User: A tryptophan stands out among the aliphatic and charged residues at this site on MraZ, a bacterial transcriptional regulator. I have a 90-residue helical minibinder for it.

Target: MQLFLSTFQNRIDKKGRVSVPASFRAVLADQAFQGIVVFRSLTLQAIDGFSMARMEKLSQDLDQLDVFSQDYEDWTASIFADSYQLPFDSEGRIQLPEIFCTYAGITDIVAFIGRGKSFQLWNPGIFLSYQQAARDRLKHKEHGLRAMV

Starting binder: GLSLEEQDEAERLADEARREFRRLRRRARRLAEGGGDDDDAREEAERLAAQAAEALMIAITLMFIIMTQKDPEADREFIAQARRELRRLQ

Backbone model:
């Protein structure tokens, strides 16, 4: 079973070190690279996280594209250039680069959000605001009130 | 987010799309190599190559959906569309 489930909060220190939840590390135990792959979410003030195995499979797929196509350039520019491999240290911590902390507004606590086959890292307060807005959109969409906002 | 069932479906469809990509590419290559100067064979090989590229783009898009899940409604619509398109290619 290789699912990232549940939500966890861990402190991040001034050097950007933060423990990755033990259950998430367990999902990754089968792969050779003991760490996570992250990149900045394209639309959310958050960080997308996944296994190196998923990045490798995507890379294999992309290698089959016509390298002169706009699709190839768009995918490689948006994913490979911004992706970082963050290895676990001996205590199961990663070091989150400062540019990721600044992008996501992370200062002292990281919320790890399991999403099944992938996960995210958030500032906890920003995540709570995002959840509230998403609930409000679903409520208004169900009642046909989205256009008023 | 996508439900776990929707993520499983996206993964299954991505695997299926990769299989269709390889099948269509192999057929296109055999026709291109075997057709010589035959315009009908060349046109069919080009059509199959275009279908192979479409299948590959379905697989890539589904992988991106699984990794990011940034727009669940659009993602669900794409998964349904991918299911229909892959059935058509078979």
């Amino acid at each position: 079973m290789q699912l990232f489930l549940s939500t966890f909060q861990n402190r991040i220190d001034k050097k950007g070190r933060v423990s990755v939840p033990a259950s998430f590390r367990a999902v990754l135990a089968d792969q050779a690279f003991q760490g996570i792959v992250v990149f900045r979410s394209l639309t959310l003030q958050a960080i997308d996280g996944f296994s190196m195995a998923r990045m490798e499979k995507l890379s294999q797929d992309l290698d089959q594209l016509d390298v002169f196509s706009q699709d190839y350039e768009d995918w490689t520019a948006s994913i490979f250039a911004d992706s970082y491999q963050l290895p676990f240290d001996s205590e199961g911590r990663i070091q989150l680069p400062e540019i990721f902390c600044t992008y996501a507004g992370i200062t002292d606590i990281v919320a790890f959000i399991g999403r099944g086959k992938s996960f995210q890292l958030w500032n906890p307060g920003i995540f709570l605001s995002y959840q509230q807005a998403a609930r409000d959109r679903l409520k208004h969409k169900e009642h046909g009130l989205r256009a008023m906002v | 987010g996508l439900s776990l069932e929707e993520q499983d479906e996206a993964e299954r469809l991505a695997d299926e799309a990769r299989r269709e990509f390889r099948r269509l590419r192999r057929r296109a290559r055999r026709l291109a190599e075997g057709g010589g100067d035959d315009d009908d064979a060349r046109e069919e090989a080009e059509r199959l190559a275009a279908q192979a590229a479409e299948a590959l783009m379905i697989a890539i898009t589904l992988m991106f959906i699984i990794m990011t899940q940034k727009d669940p409604e659009a993602d669900r619509e794409f998964i349904a569309q991918a299911r229909r398109e892959l059935r058509r290619l078979q």

Advisor: All structures and effects here are computed, and none rests on a binding measurement. Each mutant of the binder is compared with the parent, the best design so far.

User: What does E11D/T61Y do?

Advisor: Predicted binding is about the same. In helix 1, the shorter D11 keeps salt bridges to target R54 and K117 but loses the one to K57. In helix 2, Y61 rests against target W75, which threonine only grazes. The effects may be small or may cancel. The parent stays.

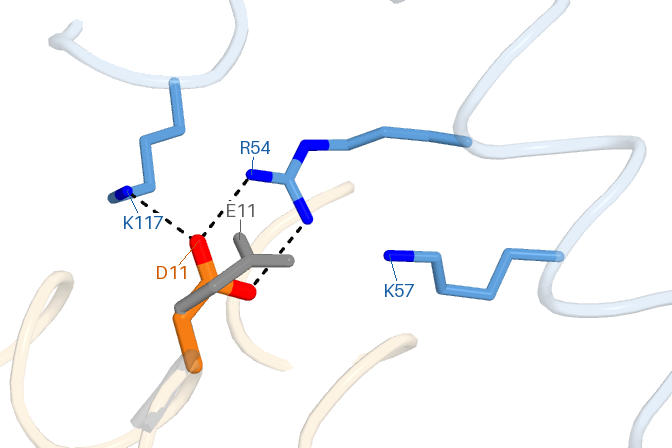
E11D beside target R54, K57 and K117, with the old side chain gray, the new one orange and target residues blue. In every panel, a dashed line is a polar contact in that particular model; the text goes by what most predictions agree on, which may be fewer bonds.

User: And R18E, in helix 1?

Advisor: It is predicted to diminish binding sharply, with no reliable pose. Binder R18 lies against target K57, despite their like charges, and forms a salt bridge with D61. Glutamate would plausibly repel that aspartate.

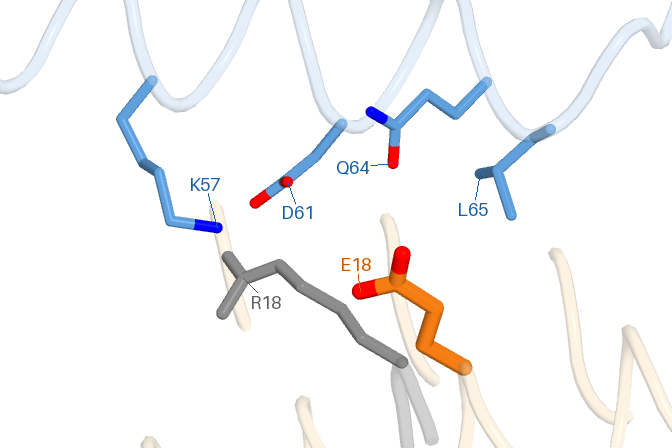
R18E with target K57, D61, Q64 and L65.

User: What about F64L, in helix 2?

Advisor: Expected affinity hardly moves, so phenylalanine stays. Leucine still touches target W75 and I79, trading L42 for L58. This greasy patch apparently does not require an aromatic ring.

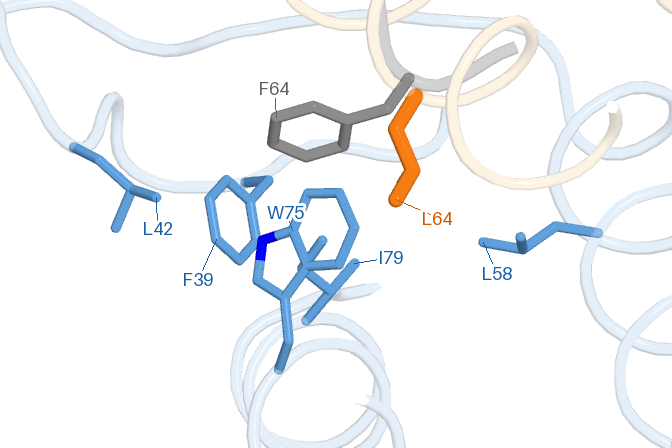
F64L among target F39, L42, L58, W75 and I79.

User: How does E11A/I60T fare?

Advisor: It is a much poorer predicted binder. Alanine gives up the salt bridges to target R54, K57 and K117. In helix 2, I60 nestles against target D61, L62, L65 and W75, whereas the smaller, polar threonine makes only glancing contacts. Either loss could be responsible.

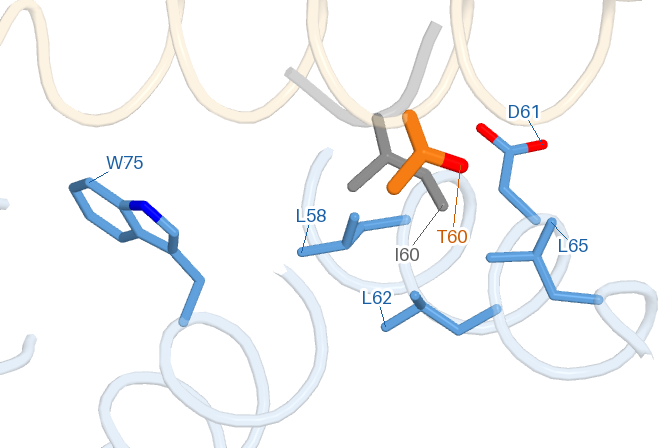
I60T with target L58, D61, L62, L65 and W75.

User: What happens with R18Q/E73N?

Advisor: This mutant is expected to reduce affinity greatly, and its placement is uncertain. Neutral amides cannot replace the salt bridges from binder R18 to target D61 and from E73, in helix 3, to target K141. Their separate costs are unknown.

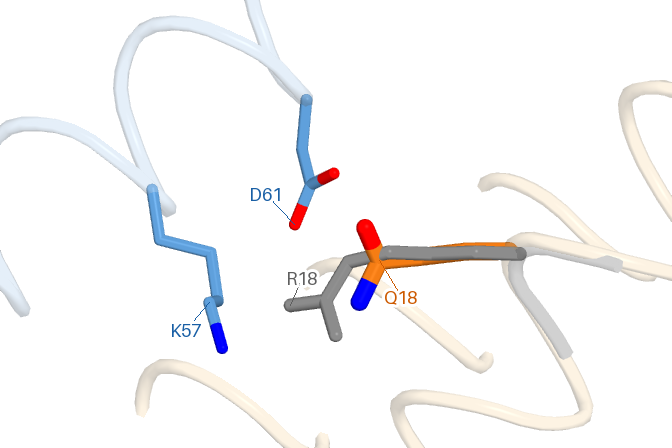
R18Q, overlaid on the parent's pose, near target K57 and D61.

User: And M63N, in helix 2?

Advisor: It is predicted to boost binding and becomes the parent. Methionine leans on target K57, while asparagine hydrogen-bonds to target R54, including its backbone. A polar group seems to suit this charged neighborhood, even though binder E73 loses its salt bridge.

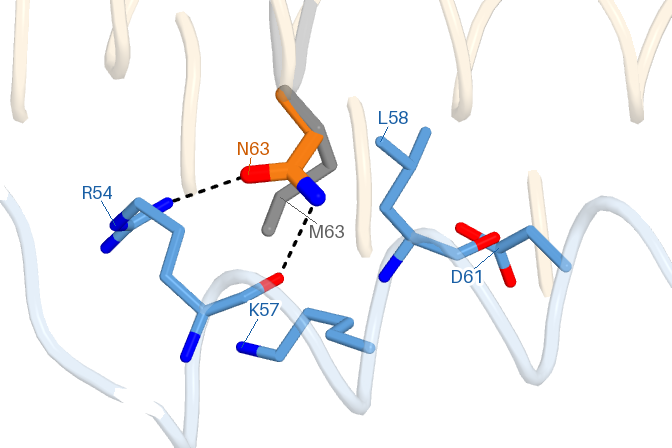
M63N with target R54, K57, L58 and D61.

User: What of D8E/R25K, both in helix 1?

Advisor: Predicted affinity holds level, and neither is adopted. E8 preserves the salt bridge to target K117. K25 loses arginine's hydrogen bond to target Q64, which suggests that bond is modest in value.

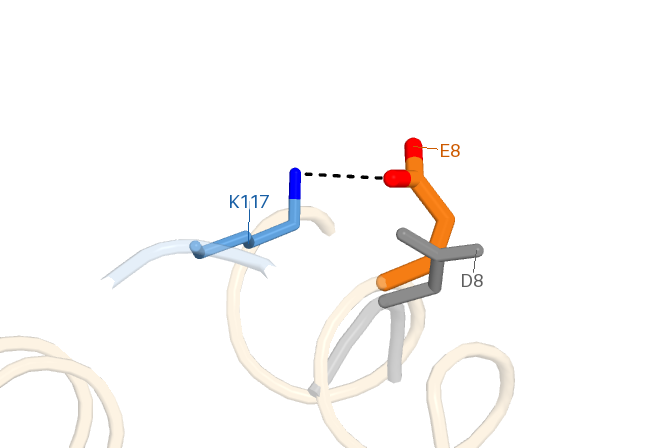
D8E beside target K117.

User: How about Q7T/A59L?

Advisor: Predicted binding falls steeply, and no trustworthy pose emerges. In helix 1, Q7 hydrogen-bonds to the backbone of target R115 and K117, which threonine may be too short to reach. In helix 2, A59 just brushes target D61, so leucine might crowd it. Neither explanation is tested alone.

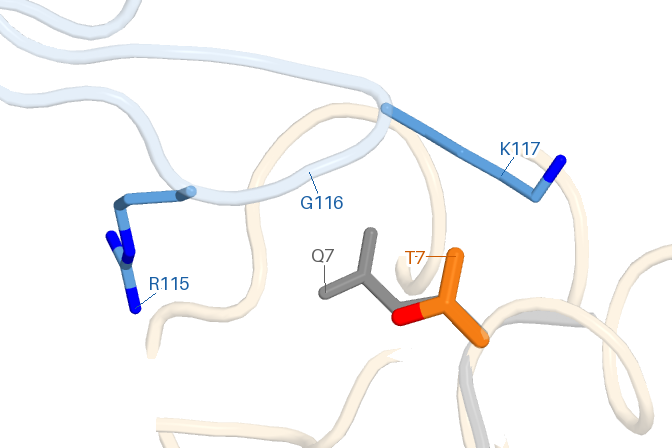
Q7T, overlaid on the parent's pose, near target R115, G116 and K117.

User: What does F64N do?

Advisor: It is expected to reduce affinity severely. Asparagine keeps contact with target W75 but loses L42 and I79. Unlike leucine, a small polar amide probably covers this hydrophobic surface poorly.

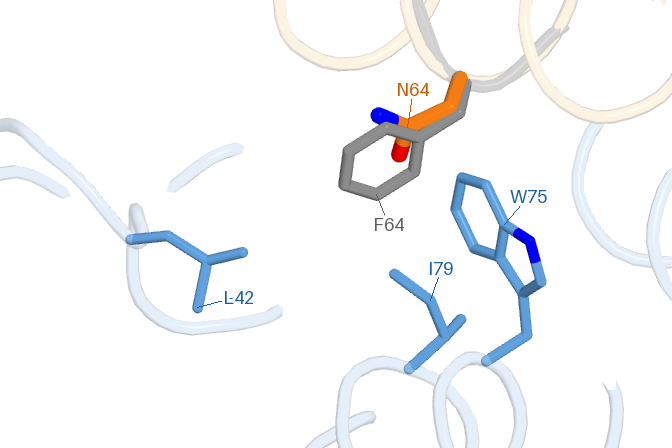
F64N with target L42, W75 and I79.

User: And I60L?

Advisor: The mutant is a poorer predicted binder. Leucine touches the same target residues, D61, L62, L65 and W75, so those contacts do not explain the drop. Binder R18 draws away from target K57, and isoleucine's branching may simply fit better.

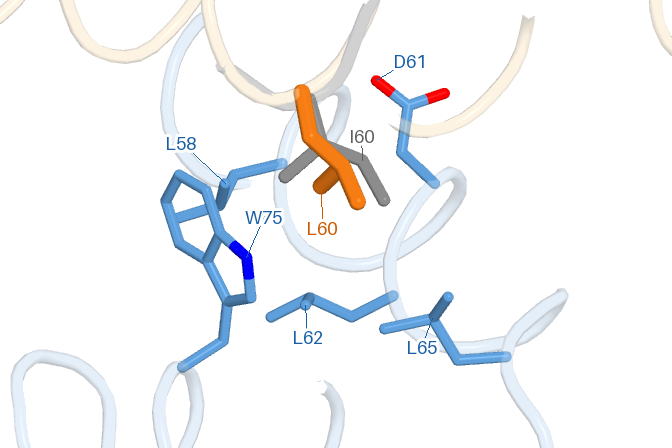
I60L among target L58, D61, L62, L65 and W75.

User: What about R18Y/I66V?

Advisor: The pair is predicted to diminish binding greatly. Tyrosine touches target D61 and hydrogen-bonds to Q64, but forms no salt bridge. In helix 2, V66 keeps target K117 while losing R54 and a backbone hydrogen bond to S118. Binder N63 also loses its bond to the R54 backbone. Blame cannot be divided, though every mutant lacking R18 fares badly.

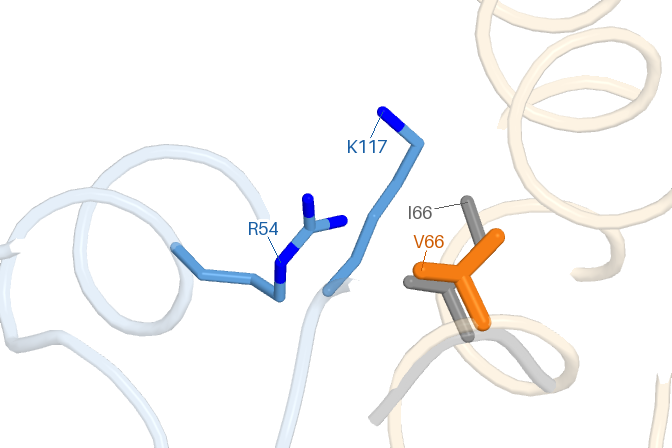
I66V beside target R54 and K117.

User: How does M67I, in helix 2, compare?

Advisor: It leaves predicted binding essentially unchanged, and methionine stays. Isoleucine retains target F50, R54 and the backbone hydrogen bond to S118, exchanging L58 for F39. Either hydrophobic shape seems adequate.

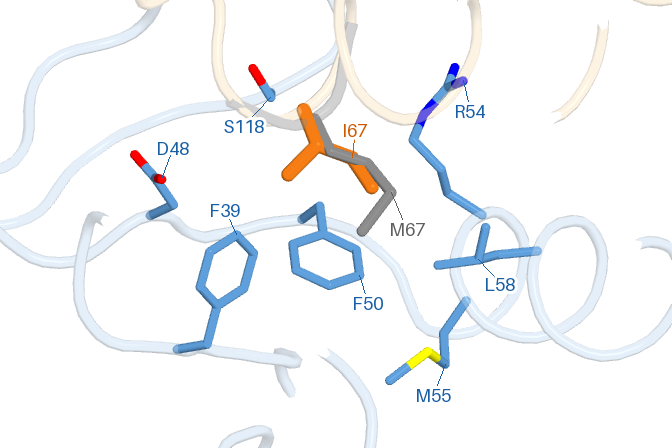
M67I with target F39, F50, R54, L58 and S118.

User: And its neighbor, T68S?

Advisor: Expected affinity is similar, so the parent stands. Serine hydrogen-bonds to target D48, which threonine rests against, and touches F39. Binder residues 68 and 69 lose backbone hydrogen bonds to target R115, perhaps offsetting the gain.

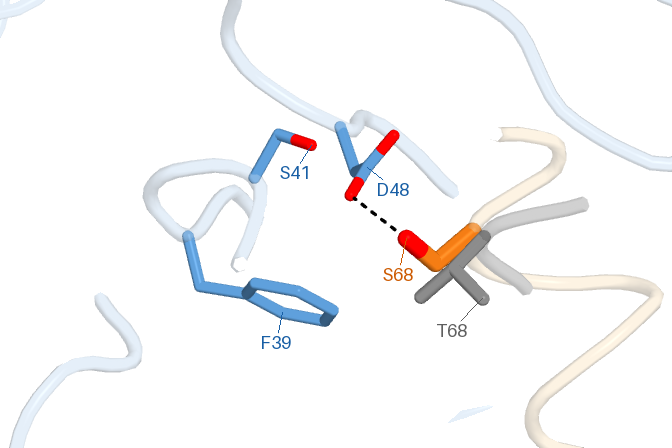
T68S near target F39, S41 and D48.

User: What does N63Q/K70E do?

Advisor: It is expected to enhance affinity, and both mutations enter the parent. Q63 keeps a hydrogen bond to target R54, though not its backbone, and lies against K57 and L58. In the loop after helix 2, K70 merely touches target T43, whereas E70 hydrogen-bonds to S41, T43 and the backbone of L42 and T43. Hydroxyls and backbone amides suit a carboxylate, perhaps outweighing the like charge of target D48. Neither mutation can be credited alone.

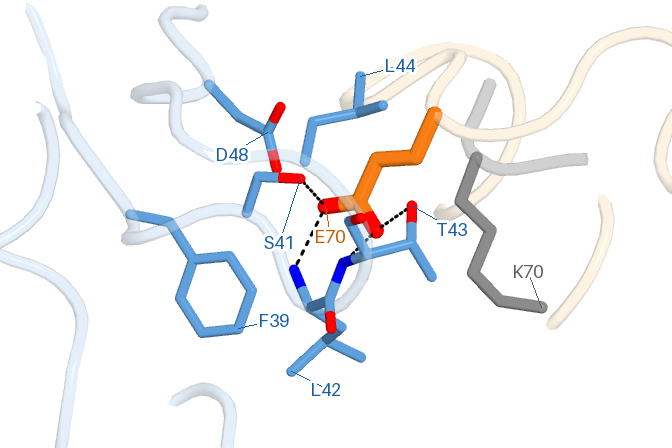
K70E with target S41, L42, T43 and D48.

User: How about F64K?

Advisor: This is a poorer predicted binder. Phenylalanine now contacts target F39, L42 and W75, and lysine keeps only W75. A charged tip is probably unwelcome on this nonpolar patch.

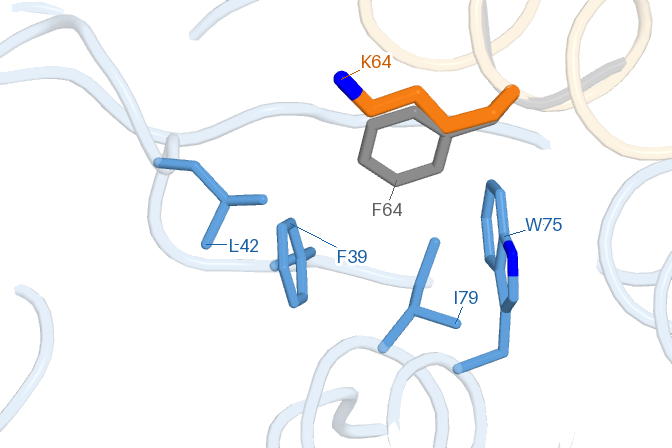
F64K among target F39, L42, W75 and I79.

User: And Q63E?

Advisor: Predicted binding barely shifts, so glutamine stays. The hydrogen bond to target R54 becomes a salt bridge, and contacts with K57 and L58 persist. The charge may gain no more than it costs to shed water.

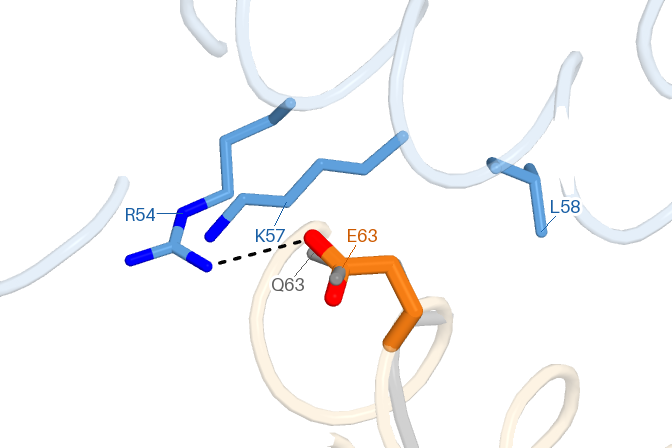
Q63E with target R54, K57 and L58.

User: Which design is best overall?

Advisor: The one carrying M63Q/K70E relative to the start. It is a far better predicted binder, with a confidently modelled interface.

Final binder: GLSLEEQDEAERLADEARREFRRLRRRARRLAEGGGDDDDAREEAERLAAQAAEALMIAITLQFIIMTQEDPEADREFIAQARRELRRLQ

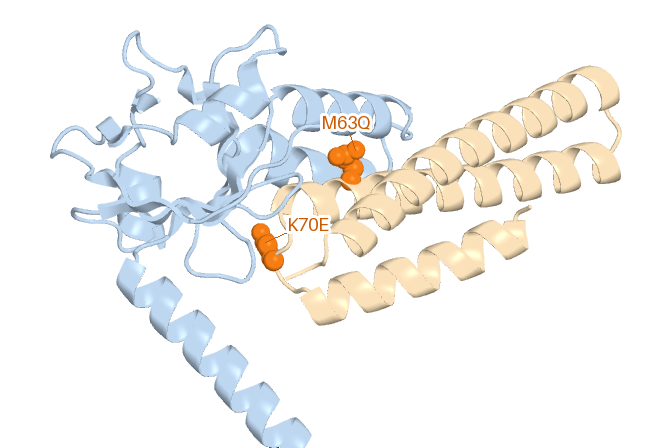
The final complex, with the target pale blue, the binder pale orange and the side chains that differ from the start as orange spheres.

User: What does this target want from a binder?

Advisor: The predictions favor a hydrophobic center on helix 2: isoleucine at 60 against target L62, L65 and W75, phenylalanine or leucine at 64 against W75, and methionine or isoleucine at 67 against F50.

Around it, they favor arginine at binder position 18 facing target D61, and a polar side chain at 63 bonding to target R54. With less certainty, since these change only in pairs, they favor Q7 and an acid at 11 near target K117, and E70 against the target's S41–T43 loop.

They disfavor reversing the charge at 18, asparagine or lysine at 64, and even the conservative swap to leucine at 60.